The target is a Macro domain-containing protein from Chloroflexota.

Target sequence: MFLITTNATLKRNGALVMGRGIARQARDRFPGLDAALGKQILTVCGDQGVYSLLVSPRWPKARLGAFQVKRHYSQPASLELIRHSTAALCIWCADHPDAQVALNFPGIGNGRLCREVVLPIVMQLPNQVTIWEYPPAGREKRQ

Starting minibinder: QDDADLAREADAALRENGFDPSDVKWIRYGPRIIQFSSGVSADALFEFILDLVERLDRSRRRARRRRRRRR

Structure prediction before any mutation:
Amino acid sequence: MFLITTNATLKRNGALVMGRGIARQARDRFPGLDAALGKQILTVCGDQGVYSLLVSPRWPKARLGAFQVKRHYSQPASLELIRHSTAALCIWCADHPDAQVALNFPGIGNGRLCREVVLPIVMQLPNQVTIWEYPPAGREKRQ
Amino acid sequence: QDDADLAREADAALRENGFDPSDVKWIRYGPRIIQFSSGVSADALFEFILDLVERLDRSRRRARRRRRRRR
Repeated sequence: MFLITTNATLKRNGALVMGRGIARQARDRFPGLDAALGKQILTVCGDQGVYSLLVSPRWPKARLGAFQVKRHYSQPASLELIRHSTAALCIWCADHPDAQVALNFPGIGNGRLCREVVLPIVMQLPNQVTIWEYPPAGREKRQ
Repeated sequence: QDDADLAREADAALRENGFDPSDVKWIRYGPRIIQFSSGVSADALFEFILDLVERLDRSRRRARRRRRRRR
């Protein structure tokens, strides 16, 4: 499963806001992903804005999913949301022992959290999970 | 799950996506953490991670088939 770190904010058309970072790359790579995830968020949590972990129904072979790090795209990442999403991912991995998971290191890019405060949380994840990071000098260009 | 099999699949994915394995750092805790030194484009990294997770899934599914017994 390929996970993106994302928010819970929907556009007026119901699509998930996926305007920056890995969420933008995934939206551009998989047309309709923002609409599909927006529909799931509305179904799962309505106006509470907490879904923790979602698996997209539209790309079953790629197994695209969302790992919640914040409610609103303009906020910094929430350490408590990362704890909840990490716990949900642990449960999902136990239920899918043959699956492999890729997760970008949550909350340390646009989420503005220090790596050192997030690391103890994500170290709880099983060896089914591969966590990856953008390089320290590798800034995404705006083009 | 054999770490050697995963290491071979990861090395193959790195080489096929144009990465030098010497520019990649693996740190093991409960999960695996992969770090890149520098000079990697965001698009290339995104596609590499997609390819990596698909390769690891295929390797795991093949291992599961070999362990199944038919009735």

All structures and binding outcomes here are computed, and none has been checked by experiment.

The first variant is S37D/L56I/R60V/R64Q. In the starting binder, our initial reference, S37 grazes the target's P135, while along helix 2, L56 rests on the target's Q100, and R60 and R64 lie against its D98, R64 forming a salt bridge. Swapped into the reference, these edits impair predicted binding. No reliable pose emerges, so the new contacts are unknown. Removing two positive charges beside an aspartate is one possible cause.

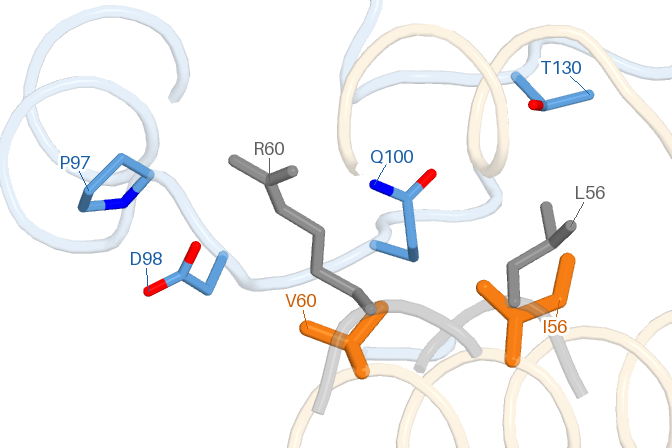
R60V and L56I near the target's P97, D98 and Q100, with old side chains in gray, new ones in orange and target residues in blue. These views use one predicted model apiece and draw its polar contacts as dashes; the text follows the consensus of the predictions, so the two can differ.

Next is Y29W/P31Y/I33E/F46Y. Binder Y29 and P31 touch the target's M123, P31 and I33 meet its I131, and F46 nestles among its F2, I22, Q25, A26 and R29. This variant is predicted to bind far less strongly than the reference. Its placement is uncertain. A charge at 33 or a hydroxyl at 46 could be costly to bury against nonpolar atoms, though the edits cannot be separated.

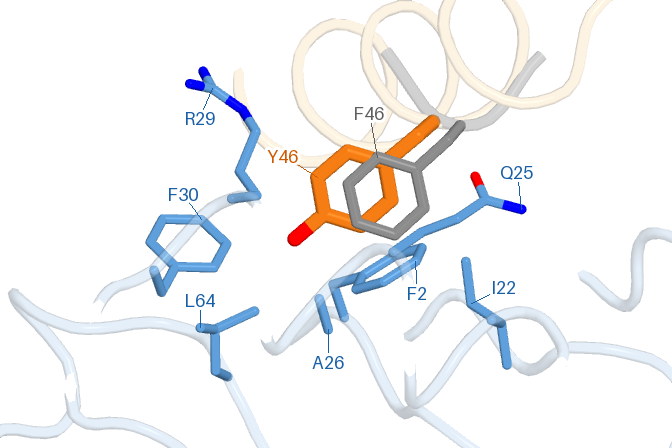
F46Y among the target's F2, I22, Q25, A26 and R29.

R61K changes a helix 2 residue that has no lasting contact with the target. The variant's modelled binding parallels the reference, so the edit is not kept. The lysine only brushes the target's D98, and binder R32 picks up a hydrogen bond to the target's Q100. Trading one flexible cation for another at the rim probably changes little.

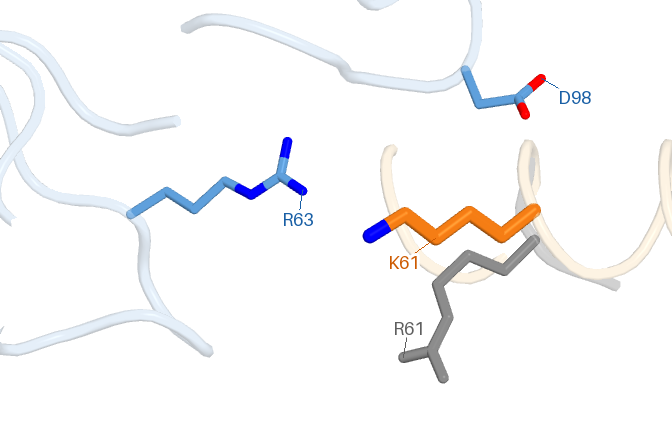
R61K with the target's R63 and D98.

A42R/E47Q/L50V/D57R runs along helix 2. Binder A42 sits on the target's Y134, E47 pairs with its R29, L50 covers its F2 and F30, and D57 hydrogen-bonds to its Q100 backbone. With these edits, predicted affinity falls. R42 keeps the alanine's contacts, but the salt bridge and the Q100 bond vanish, and the shorter V50 misses F30. Binder V53 also leaves the target's Q100, V101 and A102, suggesting that the helix is less well seated.

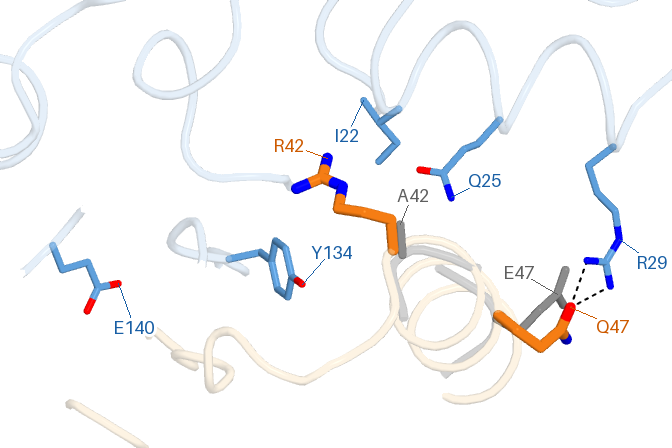
A42R and E47Q near the target's Q25, R29 and Y134.

F46S/V53L alters two hydrophobic residues on that helix: F46, in its cradle around the target's I22 and A26, and V53, against the target's Q100, V101 and A102. The computed interaction is greatly weakened, and no dependable complex is obtained. Serine cannot fill the space of a phenyl ring, and leucine may crowd the valine's site. Either could be responsible.

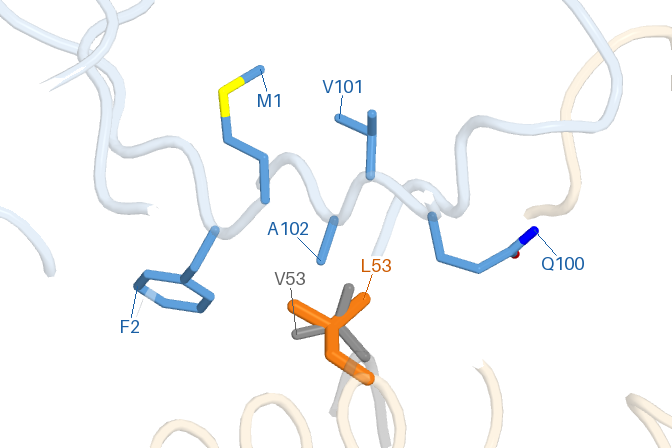
V53L beside the target's F2, Q100, V101 and A102.

In R28Y/I34V, binder R28 starts out just reaching the target's N127, while I34, in strand 2, bonds backbone to backbone with the target's I131 and leans on its W132. The edits leave predicted binding essentially unaltered and are not carried forward. Y28 finds no stable partner. V34 retains both interactions and adds a backbone bond to the target's E133, probably because valine is β-branched like isoleucine and suits a strand equally well.

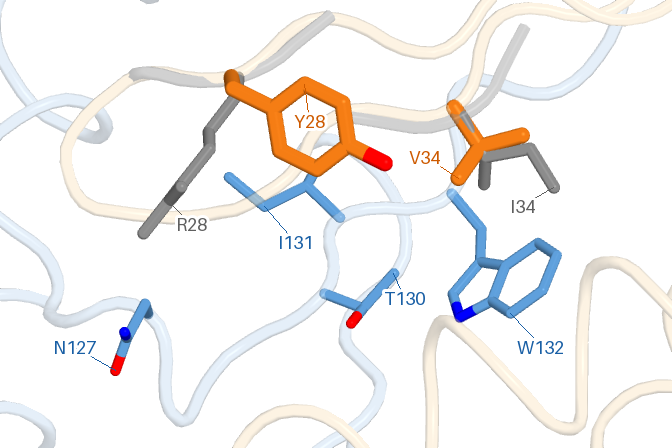
I34V and R28Y with the target's N127, I131 and W132.

Then comes Q35R/F36Y/S37T/D57V. Binder Q35 hydrogen-bonds to the target's E133, F36 and S37 skim the area of its P135, and D57 holds its Q100 backbone. In the model, this variant seems to bind less strongly than the reference, and its pose is unresolved. Valine cannot make the side-chain hydrogen bond at 57, which may contribute.

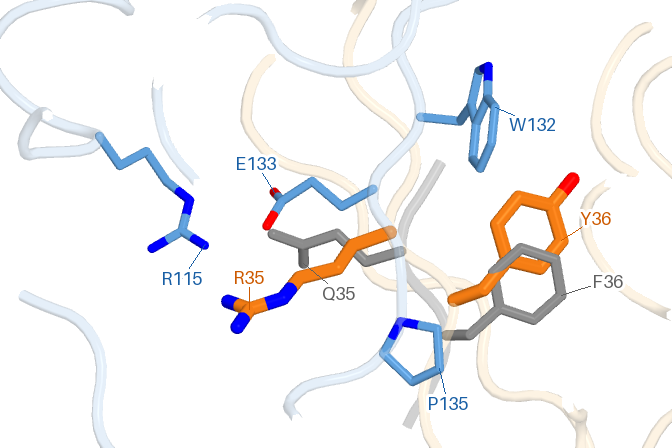
Q35R and F36Y near the target's R115, E133 and P135.

F36W/E47N/D57K revisits F36, lightly touching the target's E133, P135 and P136, along with E47 and D57, the partners of the target's R29 and Q100. Its predicted binding underperforms the reference. There is no trustworthy pose to inspect, but neutral asparagine cannot form a salt bridge, and lysine may be too long to stand in for aspartate.

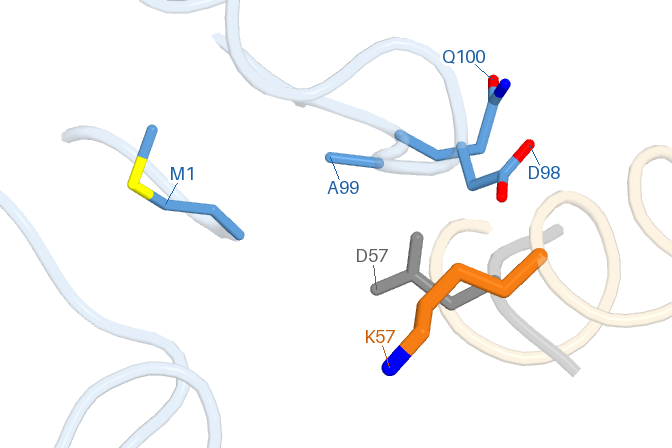
D57K beside the target's D98, A99 and Q100.

A42W/L50F puts aromatic rings at binder A42, next to the target's Q25 and Y134, and at L50, over its F2 and F30. With this pair, expected affinity drops sharply, and the model cannot place the binder with confidence. Tryptophan may simply not fit where a methyl group sat, although this variant alone cannot tell the edits apart.

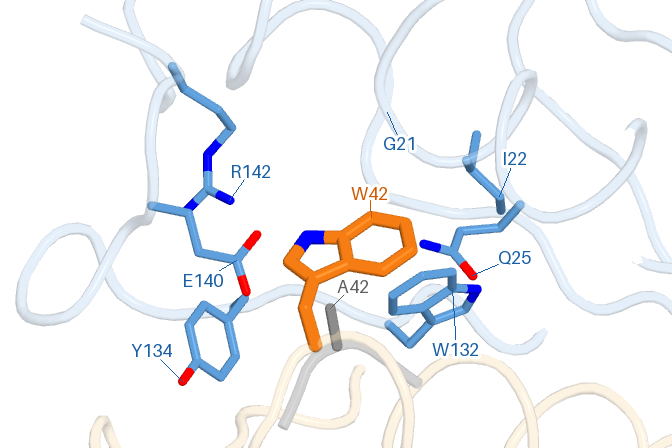
A42W near the target's I22, Q25, W132 and Y134.

L50Y changes only the leucine lying on the target's F2 and F30. The modelled interaction is strengthened, and this becomes the reference. Tyrosine keeps both contacts and extends to the target's L64, plausibly covering more of the hydrophobic patch. Elsewhere, binder E54 gains a salt bridge to the target's R63, and D3 a hydrogen bond to its N127. Since a ring fits at 50, suspicion in the previous variant shifts toward A42W.

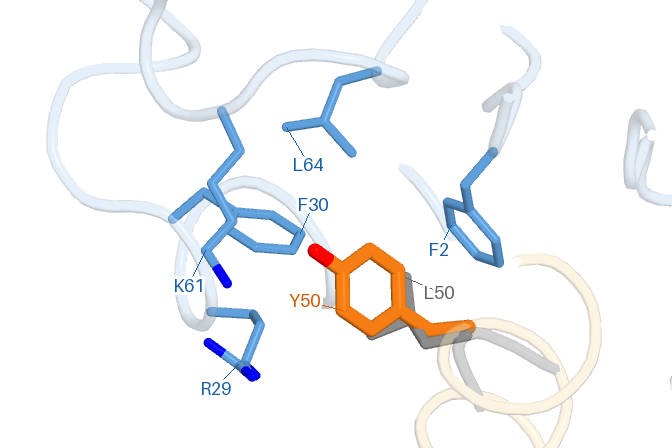
L50Y with the target's F2, F30 and L64.

Now take D3T/R32Y/Q35K/D43Q. Binder D3, Q35 and D43 hydrogen-bond to the target's N127, E133 and Q25, respectively. R32 bonds to the target's Q100 and N127 and pairs through its backbone with V129 and I131. Introduced into the reference, the edits severely impair predicted binding. T3 and Q43 still bond to their partners, but Y32 keeps only the I131 link, and K35 puts a positive charge near the target's R115. Lost bonds and repulsion probably both matter.

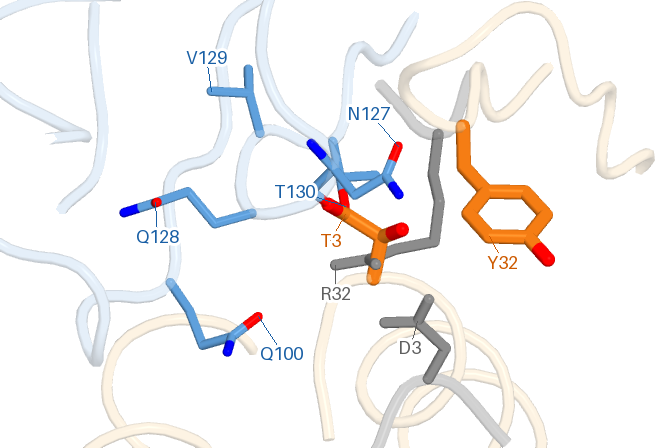
R32Y and D3T near the target's Q100, N127, V129 and T130.

G30S/R61K combines the earlier rim edit with one at binder G30, a loop residue whose backbone bonds to the target's N127. It is predicted to bind more strongly than the reference, and both edits are kept. S30 hydrogen-bonds to N127 and binder R32 adds a bond to the target's T130, although Y29 and P31 give up some packing. K61 has no consistent contact and made little difference alone, so the serine is the likelier cause.

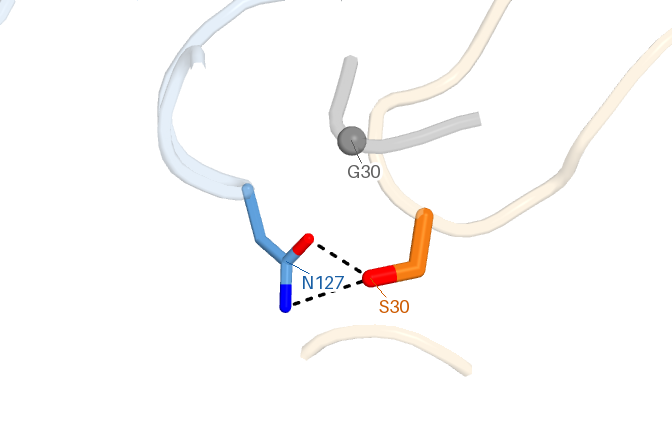
G30S beside the target's N127, with the old binder laid onto the new pose.

V40A/E54R involves binder V40, which makes a backbone hydrogen bond with the target's Y134, and E54, salt-bridged to the target's R63. Its computed binding falls far short of the reference. Both interactions disappear, as do the bonds from binder D3 and Q35 to the target's N127 and E133. Facing one arginine with another is a plausible penalty, though the smaller residue at 40 may also loosen the loop.

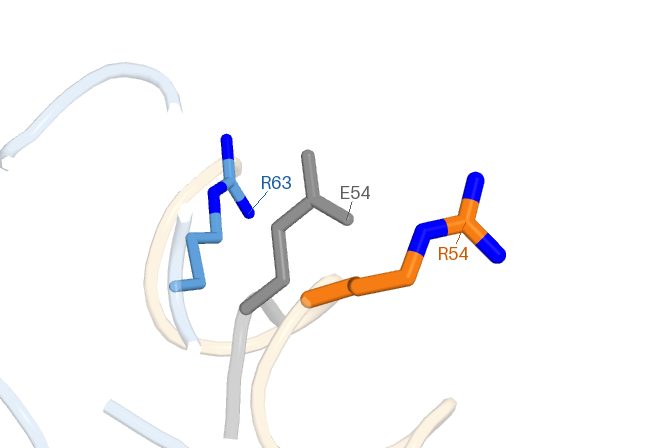
E54R with the target's R63.

A42D is a single edit at the alanine that rests on the target's Y134 and makes a backbone hydrogen bond with its Q25. Predicted affinity falls steeply. The aspartate keeps those contacts and even adds hydrogen bonds to Y134, so the contacts do not readily explain the loss. Stripping water from a carboxylate in a snug spot may cost more than the bonds repay. Arginine and tryptophan here also appeared in variants predicted to be weaker, consistent with a preference for something small and uncharged.

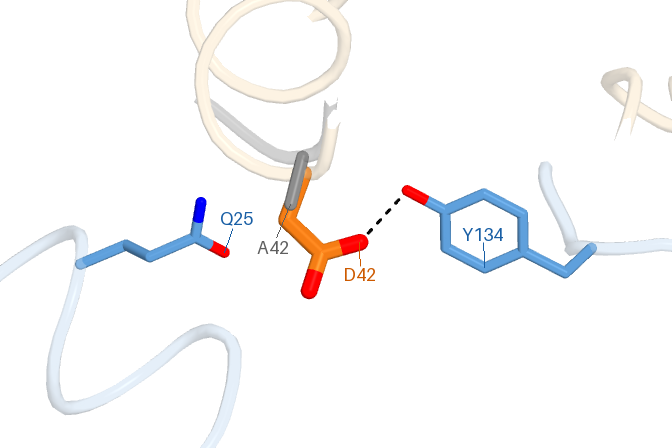
A42D with the target's Q25 and Y134.

In I27V/I33Y/D57T, the original binder I27 hardly reaches the target's R115 and E133, I33 touches only its I131, and D57 bonds to its Q100 backbone. The predicted interaction is strengthened, making this the reference. Y33 spreads across the target's F105, L119, I131 and E133 and hydrogen-bonds to R115 and E133. T57 preserves the Q100 bond, while V27 makes no regular contact. A ring with a polar tip seems well suited to this mixed surface, though I33Y is never tried alone.

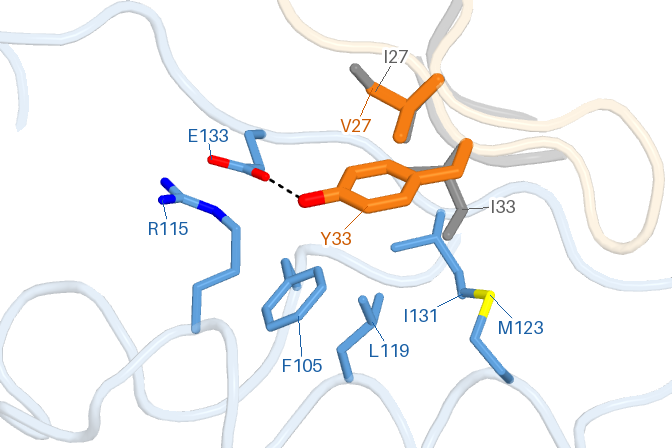
I33Y and I27V near the target's F105, R115, L119, I131 and E133.

R32S/Q35T/G39S shortens binder R32, which bonds to the target's Q100, N127 and T130, and Q35, which bonds to its E133. It also replaces G39, a loop residue without a steady partner. Placed in the reference, these edits greatly impair modelled binding. S32 still pairs through its backbone and T35 still touches E133, but their side-chain hydrogen bonds are gone, and S39 adds no contact. Strand pairing apparently needs support from polar side chains with enough reach.

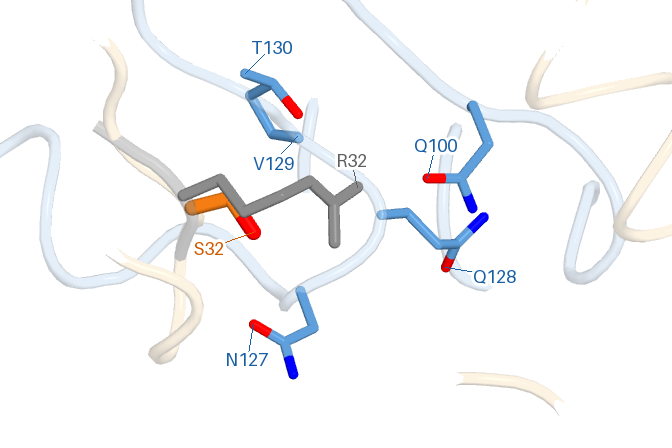
R32S near the target's Q100, N127, V129 and T130.

D43A/I49M/Y50I/R60A returns to helix 2. Binder D43 bonds to the target's Q25, I49 lies on its F2 and W132, Y50 contacts its F2, F30, P60 and R63, and R60 meets its D98. This variant is expected to bind more strongly than the reference, and the edits are kept. M49 and I50 maintain the packing on the target's aromatic residues, and A60 touches its Q100, but the hydrogen bonds at 43 and 50 are lost. The contacts do not explain the gain well. Better hydrophobic fit or alanine's helix preference may help.

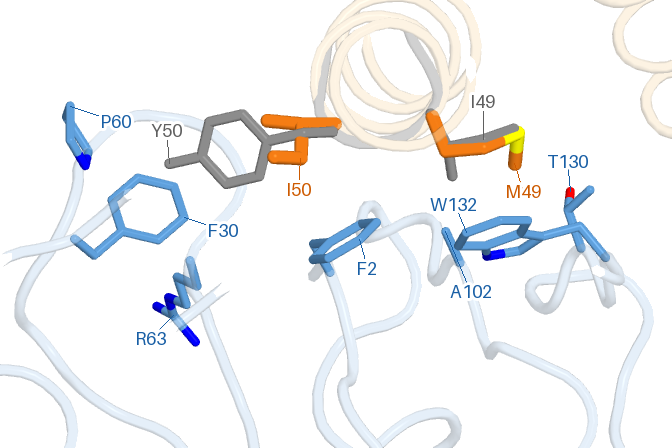
Y50I and I49M with the target's F2, F30 and W132.

That variant is the best overall, with a confidently modelled interface and far better predicted binding than the start. It carries I27V/G30S/I33Y/D43A/I49M/L50I/D57T/R60A/R61K.

Final sequence: QDDADLAREADAALRENGFDPSDVKWVRYSPRYIQFSSGVSAAALFEFMIDLVERLTRSAKRARRRRRRRR

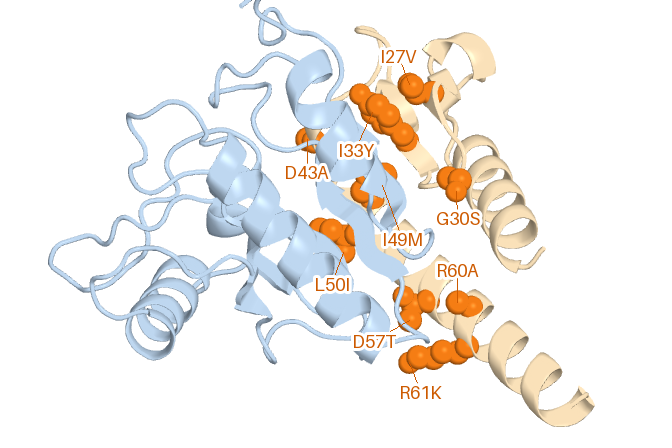
The final complex, with the target in pale blue, the binder in pale orange and side chains that differ from the start as orange spheres.

The predictions favor a binder that grips this target with a strand and a helix. The strand pairs with the target's backbone at I131 and E133. It does best with arginine at 32 reaching the target's Q100, N127 and T130, tyrosine at 33 spanning its hydrophobic patch and the R115 and E133 side chains, a β-branched residue at 34 and glutamine at 35. Serine at 30 suits the target's N127.

On the helix, the models favor alanine at 42, phenylalanine at 46, valine at 53, and hydrophobic side chains at 49 and 50 against the target's F2, F30 and W132. Around that core, they favor a short hydrogen-bonding residue at 57, glutamate at 47 for the target's R29 and arginine at 64 for its D98.

The clearest thing to avoid is aspartate at 42. On weaker evidence from combined edits, the predictions also disfavor bulk at 42, a polar replacement for F46, short side chains at 32 and 35, and positive charges at 35 or 54, near the target's R115 and R63.